# Reading an antibody interface through its mutations

The target was a cadherin domain-containing protein from olive (Olea europaea subsp. europaea), and the sequence used may represent just one domain.

Target sequence: MGLIHVCLLNGSQVSLVLIDRSCGYLRFVDTVMKEFSFDPAKVAVTMKYVLNSDLPPITIKSDENVLSYMVLKDMSHDPAKYPIRIEVTTADIEKQPIALSIDVQSNEHGFH

Starting antibody Fv: VH: EVKLLESGPGLVAPSESLSITCTISGFSITNESFSWIRQPPGKGLEWLGVITNRDNSYFNSLFKSRLSITRDNSKSQVFLEMDSLQTDDTAMYYCAKVDLETLSFYWGQGTSVTVSS VL: EIVMTQSPKFMSTSIGDRVNITCKATQNVGEIVTWYQQKPGQSPQALIFLASKRFTGVPARFTGSGSGTDFTLTINNVKSEDLADYFCLQFNVPPSTFGSGTKLEIK

Modelled complex:
Amino acid sequence: MGLIHVCLLNGSQVSLVLIDRSCGYLRFVDTVMKEFSFDPAKVAVTMKYVLNSDLPPITIKSDENVLSYMVLKDMSHDPAKYPIRIEVTTADIEKQPIALSIDVQSNEHGFH
Amino acid sequence: EVKLLESGPGLVAPSESLSITCTISGFSITNESFSWIRQPPGKGLEWLGVITNRDNSYFNSLFKSRLSITRDNSKSQVFLEMDSLQTDDTAMYYCAKVDLETLSFYWGQGTSVTVSS
Amino acid sequence: EIVMTQSPKFMSTSIGDRVNITCKATQNVGEIVTWYQQKPGQSPQALIFLASKRFTGVPARFTGSGSGTDFTLTINNVKSEDLADYFCLQFNVPPSTFGSGTKLEIK
């Protein structure tokens, strides 16, 4: 199995990493998390890339999406082509039941 | 002028192996990727696999155990090997250059392979 | 693998007619679909790439549309030289897969 350069964009930060061409989705996400020191218990990432300016971005969400991306990269001679834009959001964690706060008609400033 | 020319054995006996050579002229193949595609008589096209400019191969799982795709950039050649041919492997075999700008194929002329006892 | 179901399988039409050929993918392939024309005794020739863009030299009477899972090739003002088989290709998800084909006859 071979390593392929993947260019990652986190805001203005650019990182070029080596990823095995047989990498699955979860391992791909883990690599991104480690590269930018993200805590997977606190955040989730969305990964998107653009084939050209006339098309909407493609989201990487599955093993199949990673395979499609990695085959595309494997055919490219430019290690920086098809950079992946990283978007970070707060990961879902088990929340306290809202039912406990009848009161908390679920707003922090007192329900009006 | 870009040309892809397939050359194969024409006739193969059942259970034997197939070797097809794609010879490319008109450009350097060092930065290019090539697919093999076949068309059985009167039937649709079947993608067999691709060899990338990095010398990595990806295969259609329907054929994966029987296929080998290799390349020799110094000779401007790409090779298809297929084992254990049966009569339903009779087809026109094409090599094709991958066009990354269009995400499509630029096709060779094809070579006919008949598997018959 | 992604199955591309193409319809109709066979169509007989007259010069000047409008023809629609459809492909339906079993999964979302975005817009990464190519339409090919294969005339008798020839290798496939590309007509439309990225669902809707014409290759250089392809007449404007060939148009493509669609996104996701449903794609259409339209041939307006059919001419006698349009006698051919037509195929879609999805290139988004390996293995690349082709539609089953449409044979177009001209009366």
């Amino acid at each position: 199995m071979g390593l392929i350069h993947v260019c990652l964009l986190n805001g203005s930060q650019v990182s070029l990493v080596l990823i095995d061409r047989s990498c699955g989705y979860l391992r791909f996400v883990d690599t991104v998390m480690k590269e930018f020191s993200f805590d997977p218990a606190k955040v989730a990432v969305t990964m998107k890339y653009v084939l050209n300016s006339d098309l909407p971005p493609i989201t990487i969400k599955s093993d199949e999406n990673v395979l499609s991306y990695m085959v595309l990269k494997d055919m490219s001679h430019d290690p920086a082509k098809y950079p992946i834009r990283i978007e970070v959001t707060t990961a879902d964690i088990e929340k306290q039941p809202i039912a406990l706060s009848i009161d908390v008609q679920s707003n922090e400033h007192g329900f009006h | 002028e870009v040309k892809l020319l397939e050359s194969g054995p024409g006739l193969v006996a059942p259970s034997e192996s197939l070797s097809i050579t794609c010879t490319i002229s008109g450009f350097s193949i060092t930065n290019e990727s090539f697919s093999w595609i076949r068309q059985p008589p009167g039937k649709g096209l079947e993608w067999l696999g691709v060899i990338t400019n990095r010398d990595n191969s990806y295969f259609n799982s329907l054929f994966k155990s029987r296929l080998s795709i290799t390349r020799d950039n110094s000779k401007s050649q790409v090779f298809l090997e297929m084992d254990s041919l049966q009569t339903d492997d009779t087809a026109m075999y094409y090599c094709a250059k991958v066009d990354l700008e269009t995400l499509s194929f630029y096709w060779g002329q094809g070579t006919s392979v008949t598997v018959s006892s | 693998e992604i199955v591309m179901t193409q319809s109709p399988k066979f169509m007989s039409t007259s010069i000047g007619d409008r023809v629609n050929i459809t492909c339906k993918a079993t999964q979302n392939v975005g817009e990464i679909v190519t339409w090919y024309q294969q005339k008798p005794g020839q290798s496939p020739q590309a007509l439309i790439f990225l669902a809707s863009k014409r290759f250089t030299g392809v007449p404007a009477r060939f148009t493509g549309s669609g996104s996701g899972t449903d794609f259409t090739l339209t041939i307006n003002n059919v001419k006698s030289e349009d006698l051919a088989d037509y195929f879609c290709l999805q290139f988004n998800v390996p293995p690349s897969t082709f539609g089953s084909g449409t044979k177009l006859e001209i009366k």

The target site combined a helical stretch, including L67, S68, V71, D74 and M75, with loop residues such as R21, L51, D54, L55 and H77. Numbering runs sequentially along each chain and follows no antibody scheme. All structures and effects on binding were computed from modelled complexes, not measured. Each design was built on the running best, initially the starting antibody, and compared with it.

## 1. Heavy-chain Y58M, V98L and L100Q

Together, heavy-chain Y58M, V98L and L100Q greatly reduced predicted binding. Y58 had hydrogen-bonded to target D74 and lain against target R21 and V71, while V98 and L100 had both touched target M75. The mutant could not be placed reliably on the target, so its contacts were unknown.

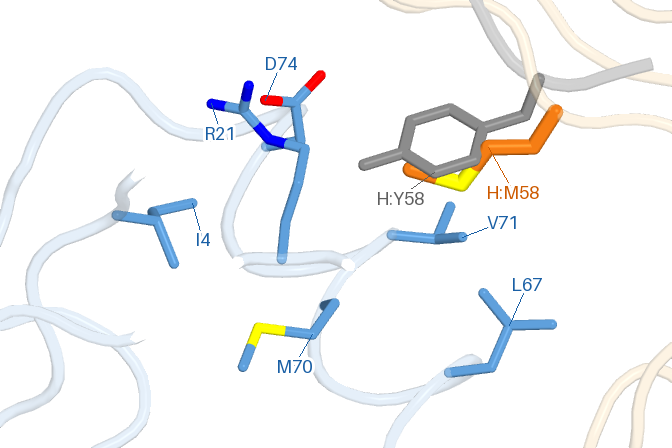
Heavy-chain Y58M near target R21, V71 and D74, with the old side chain gray, the new one orange and target residues blue. Here and below, any dashes link polar atoms that lie close in one sampled model; the text follows the consensus of the predictions, so the two can differ.

## 2. Heavy-chain R54Q, Y58N and L100D

Predicted binding was also sharply reduced by heavy-chain R54Q, Y58N and L100D. R54 had formed a salt bridge with target D74 and hydrogen bonds to the target backbone. No dependable complex emerged, but weakening two partners of D74 while putting a charge beside hydrophobic target M75 was plausibly costly.

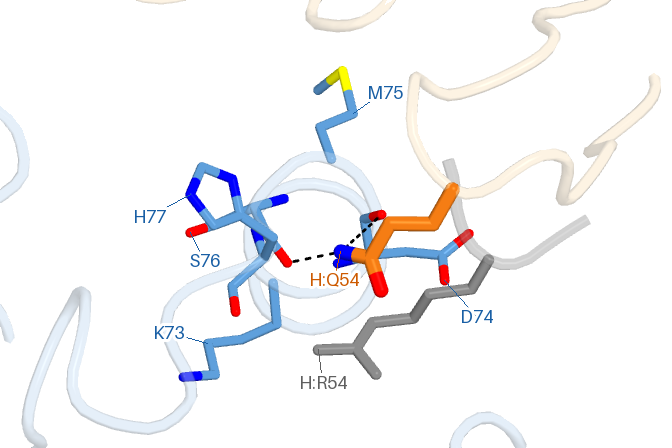
Heavy-chain R54Q near target D74, S76 and H77.

## 3. Heavy-chain N56G with light-chain I32F and L50M

Combining heavy-chain N56G with light-chain I32F and L50M strongly reduced predicted binding. N56 had hydrogen-bonded to target D74, while I32 and L50 had touched target L51 and L55, respectively. Glycine cannot supply a side-chain hydrogen bond and phenylalanine needs more room, but the model was too uncertain to show which mattered.

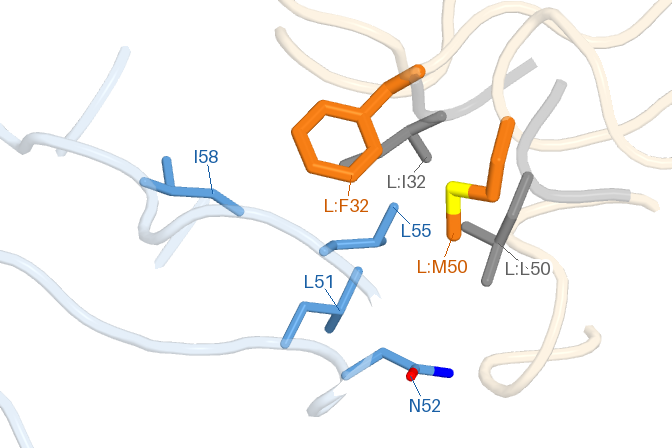
Light-chain I32F and L50M near target L51, N52 and L55.

## 4. Heavy-chain Y58R

On its own, heavy-chain Y58R greatly reduced predicted binding and left the antibody's placement unresolved. Arginine might seem a natural partner for target D74, but the tyrosine had also contacted target R21 and V71. That mixed surface probably suited a neutral ring with a hydroxyl better than another positive charge.

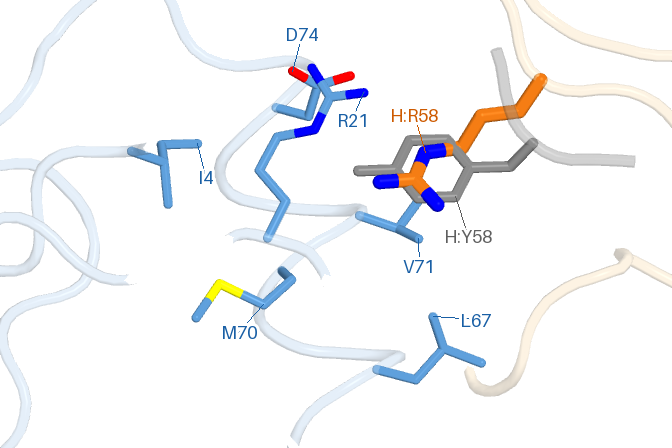
Heavy-chain Y58R near target R21, V71 and D74.

## 5. Heavy-chain N31Q and Y58Q with light-chain N92Y

With heavy-chain N31Q and Y58Q plus light-chain N92Y, predicted binding was reduced. Q31 still touched target H77, and Y92 kept its backbone hydrogen bond to target S68 while adding a hydrogen bond to target N65. Q58 rested against target L67 and V71 but no longer reached R21 or D74, a loss that may have outweighed the gains.

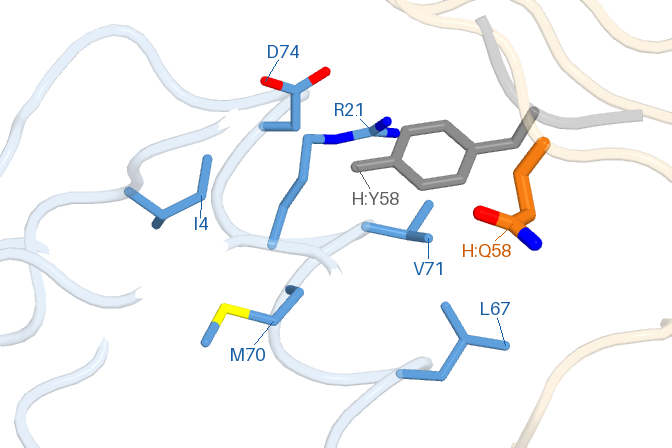
Heavy-chain Y58Q near target R21, L67, V71 and D74.

## 6. Heavy-chain N53S

Heavy-chain N53S left predicted binding essentially unchanged and was not kept. Both asparagine and serine only grazed the target around D74 and M75. Neighbouring heavy-chain R54 lost its salt bridge to target D74, suggesting that this charge pair was not decisive by itself.

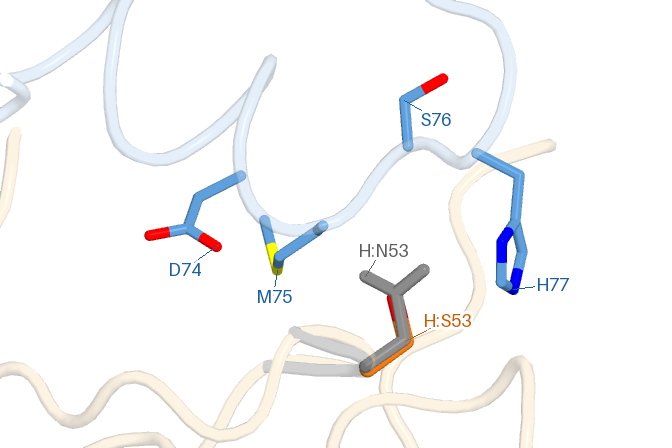
Heavy-chain N53S near target D74, M75, S76 and H77.

## 7. Heavy-chain V98R

Predicted binding was severely reduced by heavy-chain V98R. Valine had offered a compact, nonpolar surface to target M75. No trustworthy arrangement was found for the mutant, perhaps because a long, charged side chain was hard to accommodate beside the methionine.

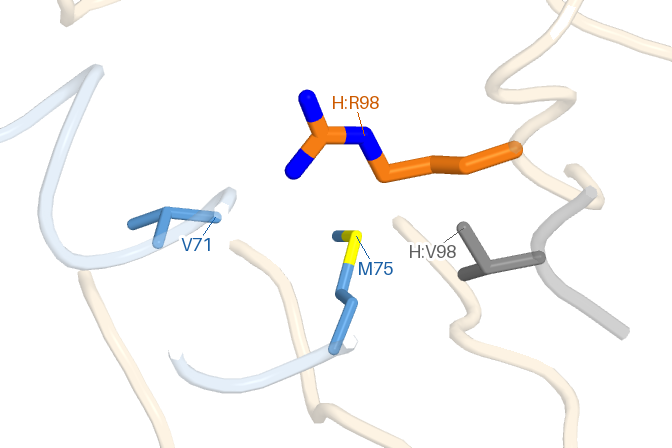
Heavy-chain V98R near target V71 and M75.

## 8. Heavy-chain T52Y and N53S with light-chain P94F

Heavy-chain T52Y and N53S, joined by light-chain P94F, greatly reduced predicted binding. T52 had hydrogen-bonded to target D74 and touched M75, while P94 had sat against target L67 and S68. Since N53S alone was tolerated, crowding by one or both new rings seemed likely, though their positions could not be established.

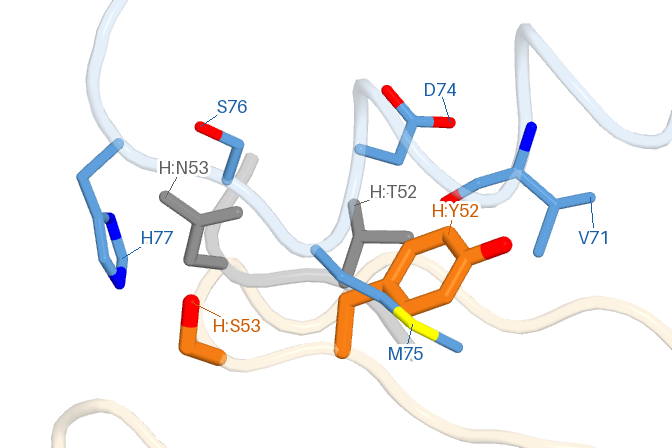
Heavy-chain T52Y and N53S near target D74, M75 and H77.

## 9. Heavy-chain N56R and Y58L with light-chain K53H

The design carrying heavy-chain N56R and Y58L with light-chain K53H showed sharply reduced predicted binding. It replaced two hydrogen-bond partners of target D74 and the lysine that had formed a salt bridge with target D54. Any of these changes could have contributed, and the new contacts remained uncertain.

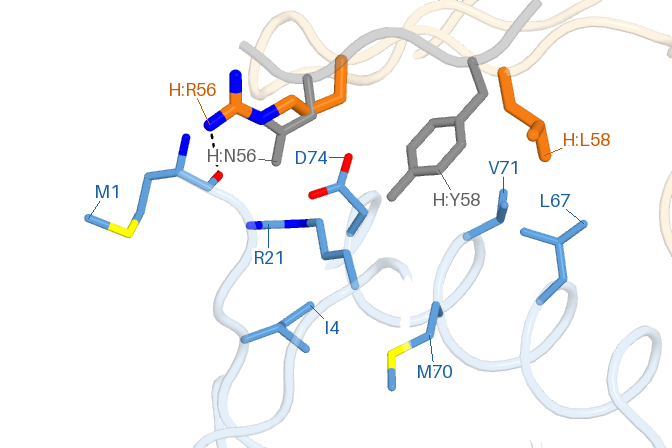
Heavy-chain Y58L and N56R near target R21, V71 and D74.

## 10. Light-chain V93F

Light-chain V93F improved predicted binding. Valine had scarcely reached target S68, whereas phenylalanine lay against target E64, so the larger side chain apparently used spare surface. Elsewhere, heavy-chain L100 gained contact with target S76, and light-chain P94 lost contact with target L67. This design became the running best, carrying F93 forward.

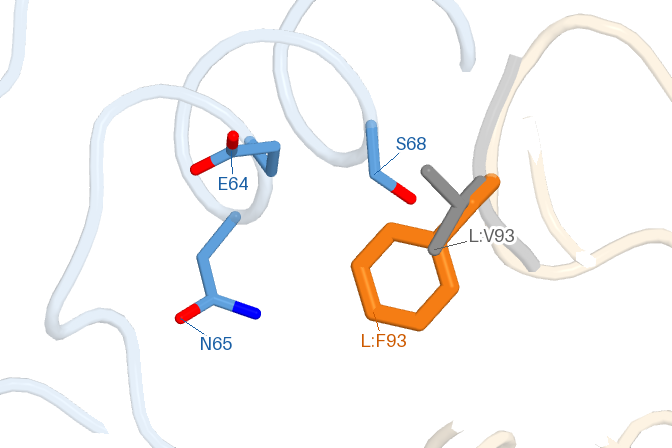
Light-chain V93F near target E64, N65 and S68.

## 11. Light-chain E31K

Predicted binding was about unchanged by light-chain E31K, and the running best stayed the same. Lysine touched target L55 just as glutamate had. Both can offer a hydrocarbon stem to a leucine, which may explain why reversing the charge mattered little.

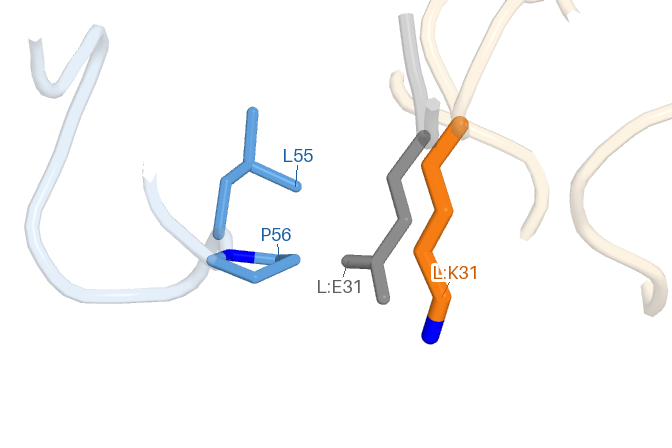
Light-chain E31K near target L55 and P56.

## 12. Light-chain E31W

Light-chain E31W likewise left predicted binding roughly unchanged and was not adopted. Tryptophan extended the contact from target L55 to L51, P56 and I58, but the antibody shifted and light-chain K53 stopped packing against target D54. The gains and losses may have cancelled.

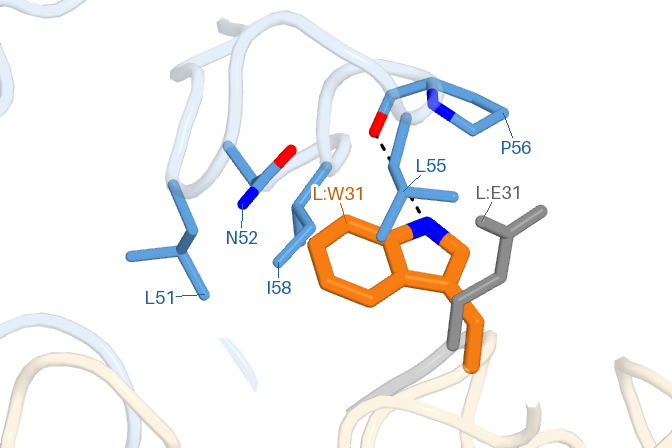
Light-chain E31W near target L51, L55, P56 and I58.

## 13. Heavy-chain N56Q and Y58R with light-chain L50V

Heavy-chain N56Q and Y58R with light-chain L50V strongly reduced predicted binding, yielding no reliable complex. In the running best, Y58 hydrogen-bonded to target R21 and D74, N56 also bonded to D74, and L50 touched target N52 and L55. Y58R had been damaging alone and could have accounted for this result.

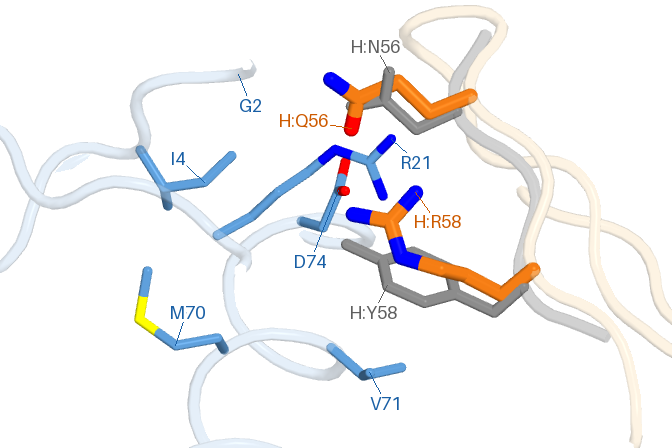
Heavy-chain Y58R and N56Q, overlaid on the earlier design's pose, near target R21, V71 and D74.

## 14. Heavy-chain N56G and Y58M with light-chain F93W

After heavy-chain N56G and Y58M and light-chain F93W, predicted binding was greatly reduced. Neither glycine nor methionine could reproduce the side-chain hydrogen bonds to target D74, a likely cause. With the binding geometry uncertain, it was unclear whether tryptophan could replace phenylalanine against target E64.

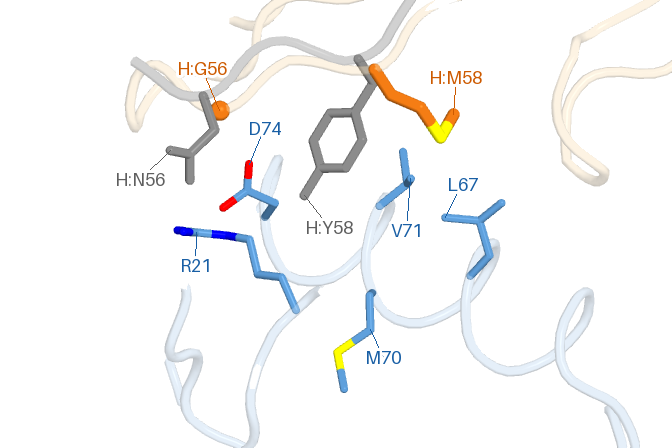
Heavy-chain Y58M and N56G near target R21, V71 and D74.

## 15. Heavy-chain V50N, N56R and L100G

The heavy-chain trio V50N, N56R and L100G severely reduced predicted binding. V50 had brushed target M75, L100 had packed against target M75 and S76, and N56 had contacted target R21 and D74. Lost nonpolar contact and repulsion from R21 were possible causes, though no convincing structure was available to check.

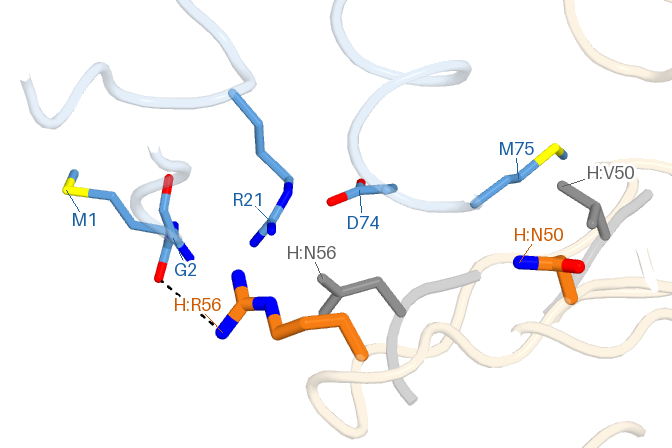
Heavy-chain N56R and V50N near target R21, D74 and M75.

## 16. Light-chain P94S

Light-chain P94S reduced predicted binding. Serine traded proline's packing against target S68 and V71 for a backbone hydrogen bond to S68. Among other changes, light-chain N92 lost its own bond to S68, and light-chain F93 left target E64. Proline's rigid ring may have held this loop in a useful shape.

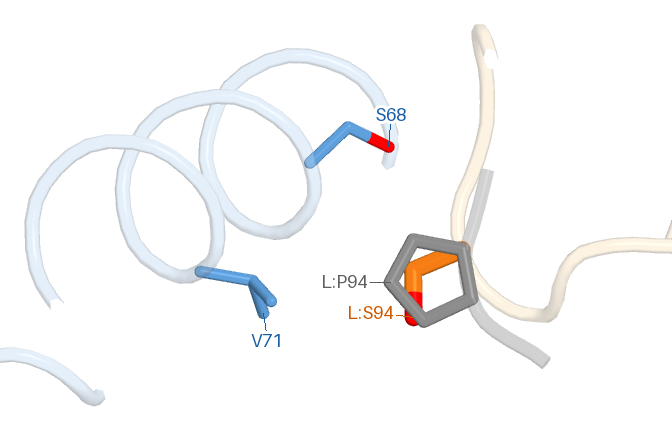
Light-chain P94S near target S68 and V71.

## 17. Heavy-chain V98E and L100G with light-chain F93Y

Predicted binding was sharply reduced by heavy-chain V98E and L100G with light-chain F93Y. Two nonpolar neighbours of target M75 became an acid and a glycine, probably leaving it poorly covered. The complex could not be modelled with confidence, and the effect of adding a hydroxyl to the ring that had touched target E64 was not isolated.

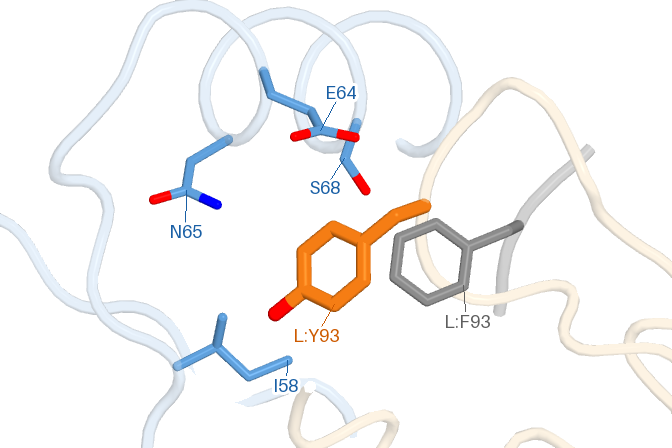
Light-chain F93Y near target E64, N65 and S68.

## 18. Heavy-chain S33N with light-chain E31K and P95S

Heavy-chain S33N with light-chain E31K and P95S improved predicted binding, giving a new running best. N33 kept serine's contact with target M75 and added a hydrogen bond to its backbone. K31 only skimmed target L55, and neither P95 nor S95 made steady target contact.

Further hydrogen bonds joined heavy-chain N53 to the target M75 backbone, heavy-chain N56 to target R21, and the heavy-chain E101 backbone to target N52. Some packing was lost, including light-chain I32 against target L51 and light-chain F91 against target M75. The richer polar network plausibly explained the gain, but no single mutation could be credited.

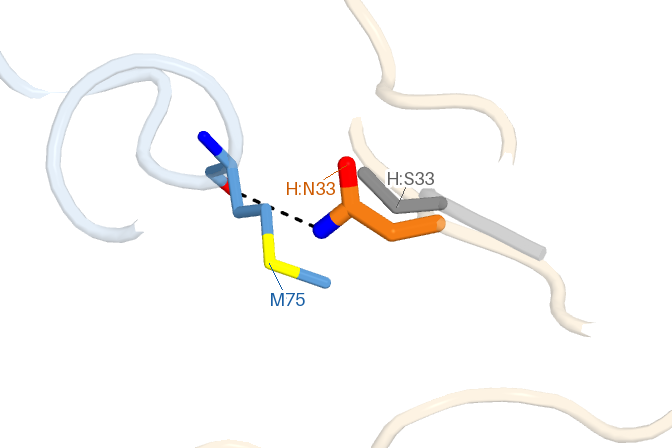
Heavy-chain S33N beside target M75.

## The best design and what the target favored

Design 18 was the best overall, with predicted binding greatly improved over the start. It carried heavy-chain S33N and light-chain E31K, V93F and P95S. In its confidently modelled interface, light-chain F93 lay against target S68, V71, L72 and M75 instead of E64.

Final sequences: VH: EVKLLESGPGLVAPSESLSITCTISGFSITNENFSWIRQPPGKGLEWLGVITNRDNSYFNSLFKSRLSITRDNSKSQVFLEMDSLQTDDTAMYYCAKVDLETLSFYWGQGTSVTVSS VL: EIVMTQSPKFMSTSIGDRVNITCKATQNVGKIVTWYQQKPGQSPQALIFLASKRFTGVPARFTGSGSGTDFTLTINNVKSEDLADYFCLQFNFPSSTFGSGTKLEIK

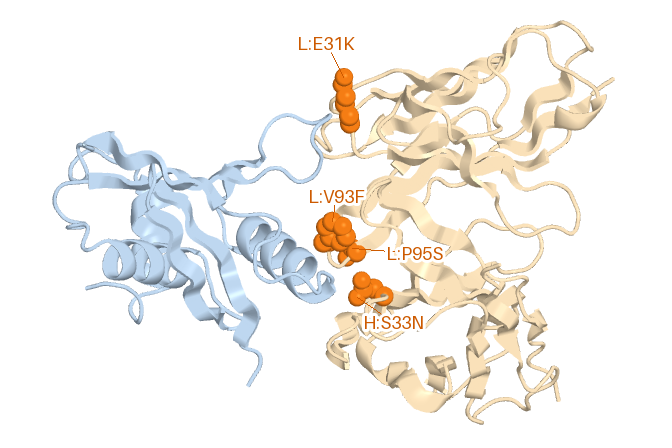
The whole final complex, with the target pale blue, the antibody pale orange and side chains that differ from the start as orange spheres.

The predictions favored hydrogen-bond donors around target D74, supplied by heavy-chain T52, R54, N56 and Y58, with the most direct evidence for the tyrosine. Near target M75, they favored nonpolar heavy-chain V98 and L100, although L100 was never changed alone. Asparagine at heavy-chain 33, reaching the target backbone, was favored as part of a combination. Along the target helix, the preferred light-chain residues were an aromatic phenylalanine at 93 and a rigid proline at 94, while light-chain 31 tolerated either charge or extra bulk.

The predictions argued against replacing heavy-chain Y58 or putting a charge at heavy-chain 98. They also disfavored combinations that replaced heavy-chain N56, enlarged heavy-chain T52 or removed the hydrophobic side chain of heavy-chain L100.